Reading a nitroreductase surface with a nanobody

An aspartate sits on a helix of the target, a negative charge beside a patch of leucines and a phenylalanine. The target is a nitroreductase family deazaflavin-dependent oxidoreductase from an Anaerolineales bacterium, possibly a single domain of it, and the binder is a nanobody. All structures here are modelled, and every effect on binding is a prediction drawn from them.

Target: MEQQLDEGLKQDRTIDITTIGRTTGAKRRIEIWFFNIDGRIYITGSPGTRGWYANMLANPKITFHLKCTVRGDIPGRAYPVTDTKERQRVLLAIFDELDGDRDLDMWITRSPLVEVDPCMDKVEIC

Starting nanobody: DVQLQASGGGSVQAGGSLRLSCVASQNLSNASALGWYRQVPGSQRERVALIFKDFTSYAGSVEGRFTISRDNAKNSIYLQMNNLKPEDSAVYYCRARGKDTYWGQGTQVTVSS

The predicted pose of the binder on its target:
Amino acid sequence: MEQQLDEGLKQDRTIDITTIGRTTGAKRRIEIWFFNIDGRIYITGSPGTRGWYANMLANPKITFHLKCTVRGDIPGRAYPVTDTKERQRVLLAIFDELDGDRDLDMWITRSPLVEVDPCMDKVEIC
Amino acid sequence: DVQLQASGGGSVQAGGSLRLSCVASQNLSNASALGWYRQVPGSQRERVALIFKDFTSYAGSVEGRFTISRDNAKNSIYLQMNNLKPEDSAVYYCRARGKDTYWGQGTQVTVSS
Repeated sequence: MEQQLDEGLKQDRTIDITTIGRTTGAKRRIEIWFFNIDGRIYITGSPGTRGWYANMLANPKITFHLKCTVRGDIPGRAYPVTDTKERQRVLLAIFDELDGDRDLDMWITRSPLVEVDPCMDKVEIC
Repeated sequence: DVQLQASGGGSVQAGGSLRLSCVASQNLSNASALGWYRQVPGSQRERVALIFKDFTSYAGSVEGRFTISRDNAKNSIYLQMNNLKPEDSAVYYCRARGKDTYWGQGTQVTVSS
């Protein structure tokens, strides 16, 4: 089970996540892409207001719901990536995996970006 | 189509330097991304350094030691590798991405302890 979940985190892109609503406290489940960059997990979106990001800032506990190569739920903790140098490293690596042209300056300065620690062997700490 | 020719690999002792070159058969000024990747046998090819327009990005393991650059007049991409470590040993591939993606044939870098 845990080994299969690790493989899903390396191979999949499309996932559901559950966040805790910033205002209501209610669980919110959405579909989103995640990115495995150098063994670390990231979620990003286009510049602008994103509910999932606001929720994660208010409560970093989330659940990954793998649904493609492997099916399973993984608790995790979201950490905002705010350092400009680290944002540049990660976002350019993400764009290297994607097609299309993007406003790199706007994304590096204004996109929501979180790193997610999937708490597979650290459930007590999450 | 675009052909990429990588060169400059070799054997060095730890702490040494190498400069990799990658020459394209066509102008690279319109490429959306240029980069260097590396691969050891049995592993997936991993990103080392990228140029996206005016931005660069480096893998954490090479930050501060490697520098990617381009010379559009020579249709070339370079990777300056300083303070090399045994963990940097790999086949290094250059890549250019525009409408299509093109890879060089690779050049071997071997760093001995």

The aspartate is target D96. Numbering runs sequentially along each chain, without an antibody scheme. Each trial is compared with the best design so far.

What happens with L50W and F55S together? In the binder's CDR2, L50 rests on target L92 and D96, and F55 on target Q88, L92, L104, D105 and I108. Prediction: the pair is expected to hurt. The model cannot place the binder reliably, and neither edit can be blamed individually.

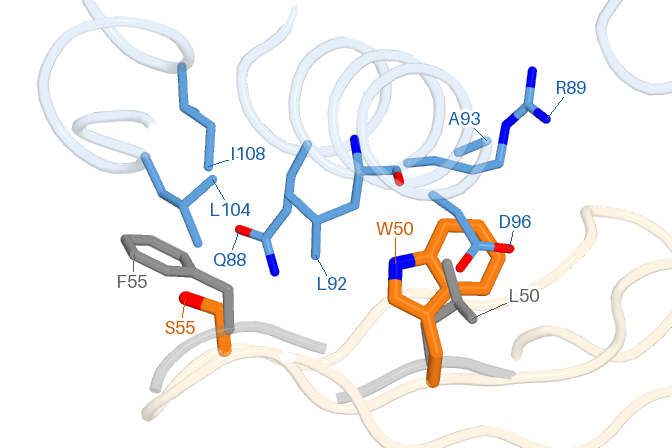
L50W and F55S laid onto the earlier pose near target L92, D96 and I108, with old side chains gray, new ones orange and target residues blue. Here and below, any dashes link polar atoms that lie close in one sampled model; only those that persist from model to model count as bonds in the text.

What about F55G alone, removing the ring that touches target L92, L104 and I108? Prediction: the variant is inferior by the score. Its placement is again uncertain, but the ring probably covers greasy surface that glycine cannot.

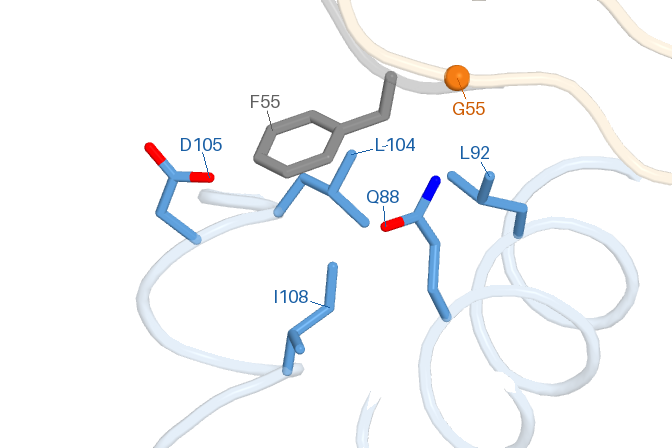
F55G with target Q88, L92, L104, D105 and I108.

In CDR3, binder R95 forms a salt bridge with target D96. How does R95K fare? Prediction: it is expected to help, and it is carried forward. Lysine keeps the bridge, while binder F52 loses contact with D96. The slimmer charged group may fit more easily, though the contacts do not settle why.

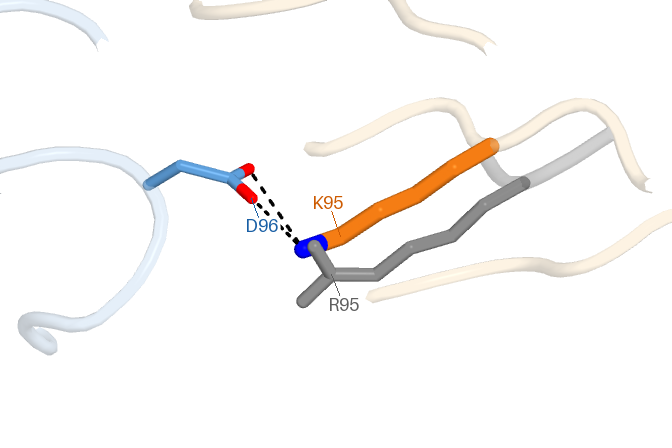
R95K with target D96.

Binder F52, in CDR2, lies against target L92 and L104. What does F52G do? Prediction: it is expected to hurt badly. No dependable pose emerges, suggesting that the ring's hydrophobic contact with these leucines helps seat the binder.

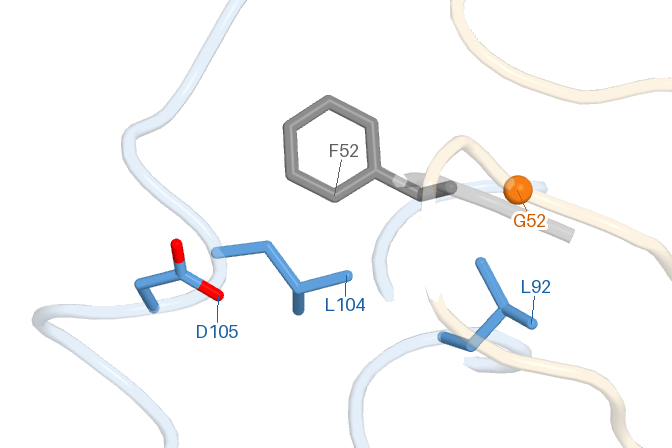
F52G with target L92, L104 and D105.

In CDR1, binder S32 only grazes target L104. What follows from S32Y? Prediction: this edit is superior by the score and is kept. The tyrosine makes no lasting target contact. Elsewhere, binder Y37 gains packing on target D96 and binder R97 on target F95, while binder F55 leaves target D105. Any benefit seems indirect.

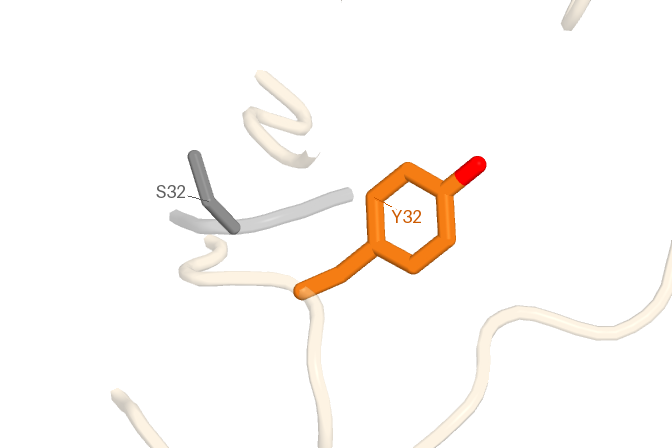
S32Y, with no target residue close enough to draw.

Binder F52 now touches target L92, L104 and D105. What if F52Y adds a hydroxyl? Prediction: the score is essentially unchanged, and phenylalanine stays. Tyrosine meets the same residues without a new hydrogen bond, so the shared ring probably does the work.

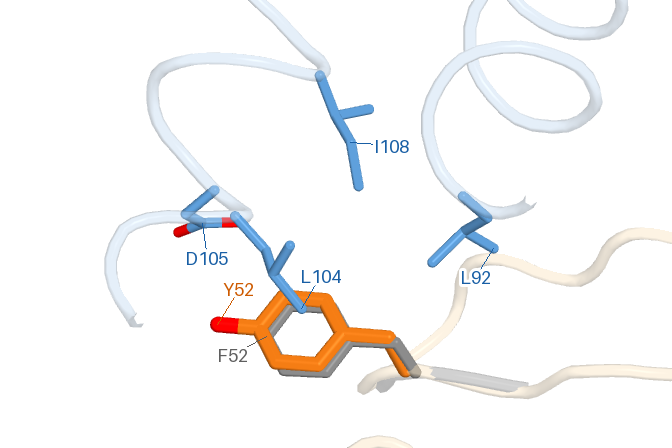
F52Y with target L92, L104, D105 and I108.

How do F55Y and R97K fare together? Binder F55 rests on target Q88 and I108. Binder R97, in CDR3, hydrogen-bonds to the backbone of target F95, D96, L98 and G100, leans on F95, and lies near the positive target R102. Prediction: the pair is predicted to stabilize the complex, and both edits are kept. Binder Y55 retains the ring's contacts and adds packing and a hydrogen bond to target D105. Binder K97 keeps only the backbone bond to L98, but is no longer near R102. The new bond or reduced repulsion could each contribute.

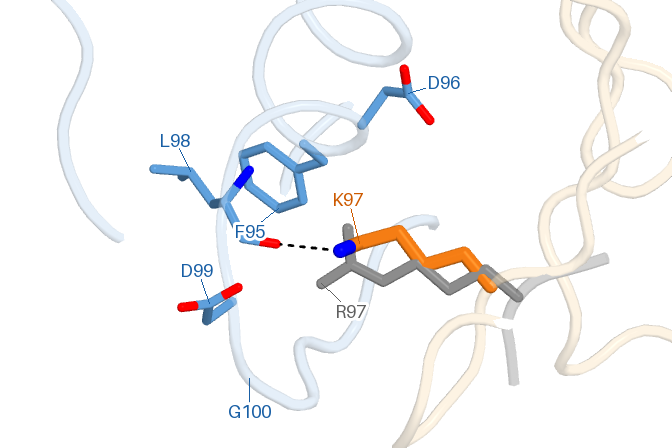
R97K with target F95, D96, L98, D99 and G100.

Binder A33, in CDR1, just brushes target L104. What comes of A33L? Prediction: leucine is expected to help, and it joins the best design so far. It reaches target F95 and D96, probably filling space that alanine leaves empty.

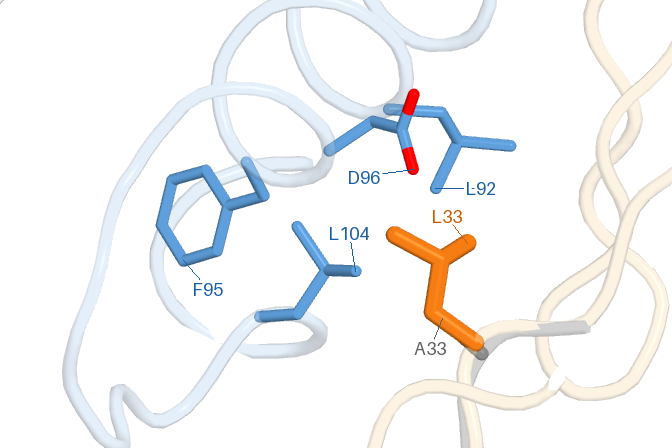
A33L with target L92, F95, D96 and L104.

Binder Y58, in CDR2, has only glancing contact with target R89. Does Y58F change anything? Prediction: the two designs are level by the score, so tyrosine remains. Phenylalanine is equally distant, and the hydroxyl appears to matter little.

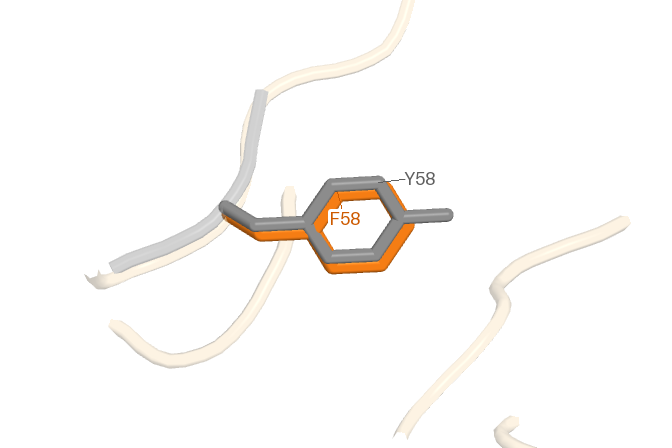
Y58F, with no target residue close enough to draw.

What does L50Y do, where the binder's leucine meets target L92 and D96? Prediction: it is predicted to destabilize the complex greatly. Tyrosine keeps those contacts, reaches target A93 and hydrogen-bonds to D96. However, binder K53 loses its salt bridge to target D105, and binder R47 nears the like-charged target R89. The bulky ring may shift the whole interface, costing more than its contacts repay.

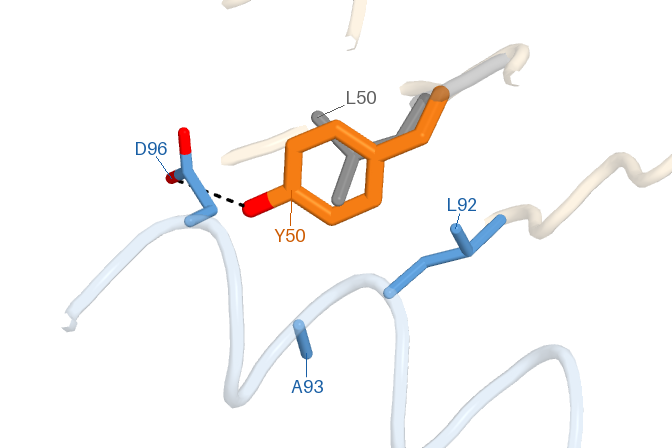
L50Y with target L92, A93 and D96.

Binder A59, in CDR2, skims target D38. What about A59N? Prediction: it is expected to make little difference and is not adopted. Asparagine also only skims D38, apparently finding no partner for its amide.

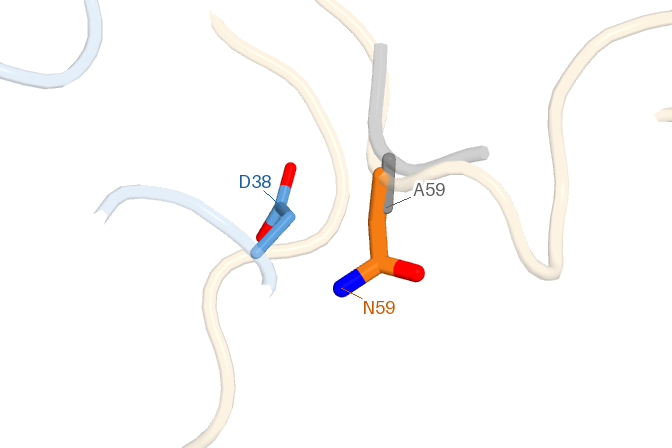
A59N with target D38.

How does L50A fare, shortening the binder side chain that lies on target L92 and D96? Prediction: it is far inferior by the score. Alanine hardly reaches L92, binder K97 loses packing on D96, and binder R47 again approaches target R89. A gap probably opens in the middle of the interface.

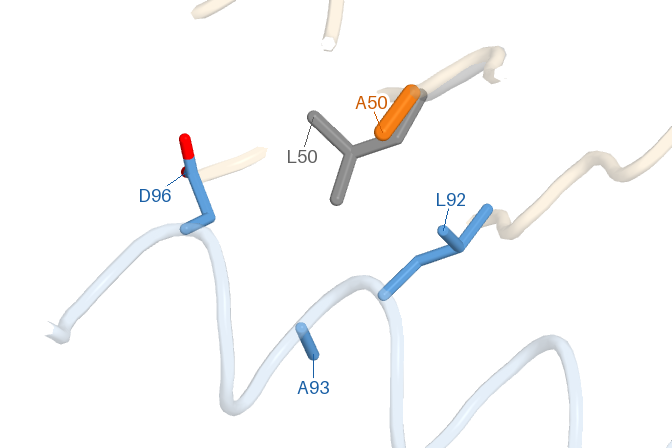
L50A with target L92, A93 and D96.

What if L50I comes with K95I? Binder L50 touches target L92 and D96, and binder K95 pairs with D96's charge. Prediction: together they are expected to hurt severely. Binder I50 keeps both contacts, but I95 scarcely reaches D96. Binder L33 also leaves target F95, and binder K97 moves its backbone bond from target L98 to D96. The lost salt bridge is a plausible cause, though this trial cannot separate the edits.

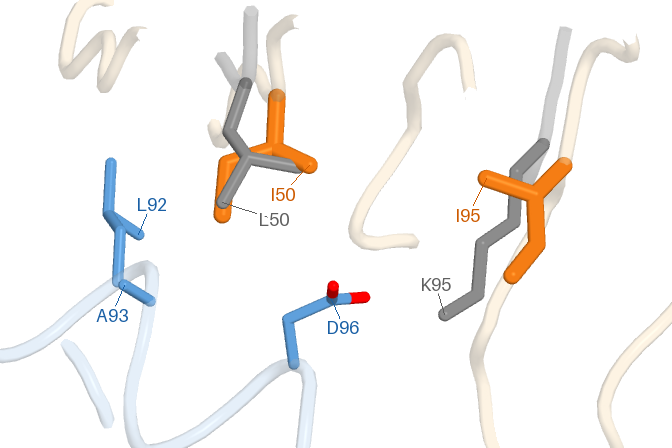
L50I and K95I with target L92, A93 and D96.

Binder S57, in CDR2, hydrogen-bonds to the backbone of target R89 and rests against R89 and L92. What does S57Q bring? Prediction: it is predicted to destabilize the complex. Glutamine keeps the packing but loses the bond, and binder Y55 loses packing on target D105. The longer side chain probably overshoots a backbone that serine reaches neatly.

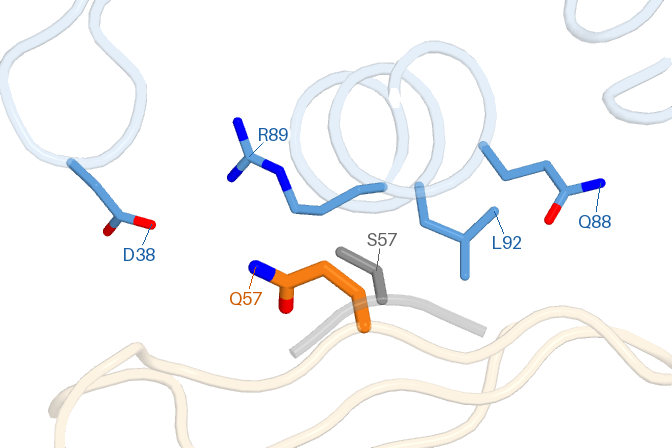
S57Q with target D38, Q88, R89 and L92.

What happens with A59Y, where the binder's alanine hardly meets target D38? Prediction: the result is about even by the score, and alanine stays. Tyrosine lies against target I37, D38, R89 and A93, bonding to the backbone of the last two. Meanwhile binder R47 trades its salt bridge with D38 for bridges to target D96 and E97, and binder S57 loses its backbone bond. Gains and losses seem to cancel.

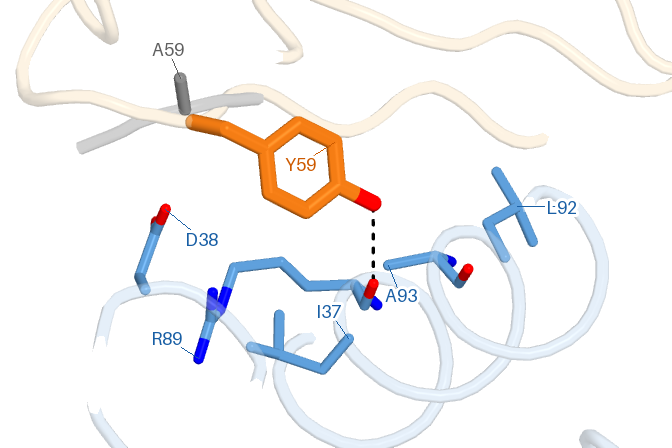
A59Y with target I37, D38, R89, L92 and A93.

Binder L33 sits against target F95 and D96. How does L33V do? Prediction: valine is expected to hurt. Like the earlier alanine, it merely grazes target L104, so this position appears to need leucine's reach.

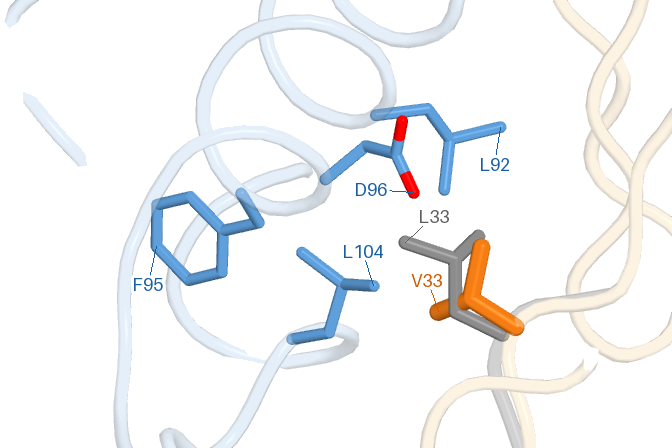
L33V with target L92, F95, D96 and L104.

What does L50I do by itself, at the binder's contact with target L92 and D96? Prediction: it is inferior by the score. Isoleucine touches L92 but misses D96, perhaps because it branches nearer the backbone. The drop is smaller than with K95I included, which suggests that binder K95 matters in its own right.

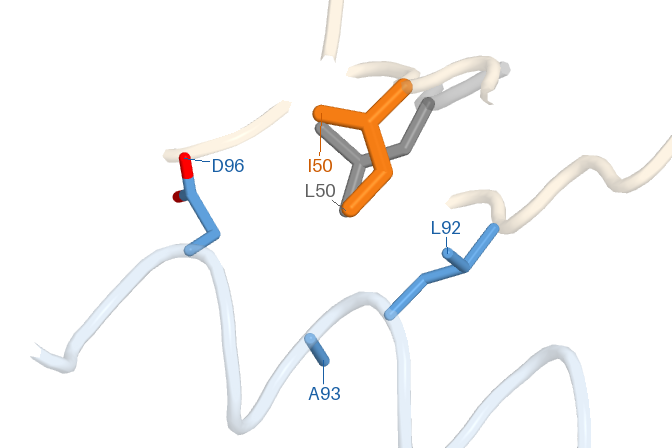
L50I with target L92, A93 and D96.

What comes of L50Y with F52L? Binder L50 rests on target L92 and D96, and binder F52 on target L92 and L104. Prediction: the pair is predicted to destabilize the complex sharply, and no trustworthy pose is found. L50Y alone already carries a large penalty, so the effect of F52L remains unknown.

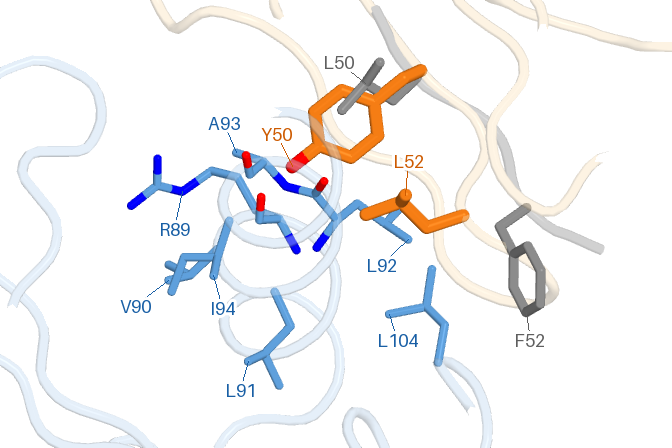
L50Y and F52L laid onto the earlier pose near target R89, L92, A93 and L104.

The best design overall carries S32Y, A33L, F55Y, R95K and R97K. It is far superior to the start by the score, and its interface is modelled with confidence.

Final nanobody: DVQLQASGGGSVQAGGSLRLSCVASQNLSNAYLLGWYRQVPGSQRERVALIFKDYTSYAGSVEGRFTISRDNAKNSIYLQMNNLKPEDSAVYYCKAKGKDTYWGQGTQVTVSS

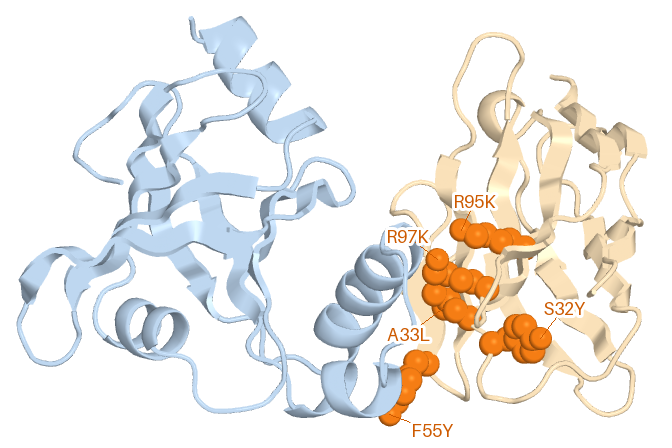
The final complex, with the target pale blue, the binder pale orange and side chains that differ from the start as orange spheres.

What does this target want? Around target D96, the predictions favor a positive charge at binder 95, with lysine ahead of arginine, alongside a hydrogen bond from framework Y37 and packing from K97. For the greasy patch of target L92, F95 and L104, they favor leucine at binder 33 and 50 and an aromatic ring at 52. They also favor a ring at binder 55, where tyrosine can bond to target D105, and a short serine at 57 for the backbone of target R89. Binder R47 and K53 add salt bridges to target D38 and D105, while Y32 seems to help indirectly.

The predictions argue against glycine at binder 52 or 55, shorter side chains at 33, glutamine at 57 and losing the charge at 95. Binder 50 is especially particular: larger, smaller and differently branched replacements are all expected to hurt. Edits at binder 58 and 59 bring no predicted gain, even when one adds contacts.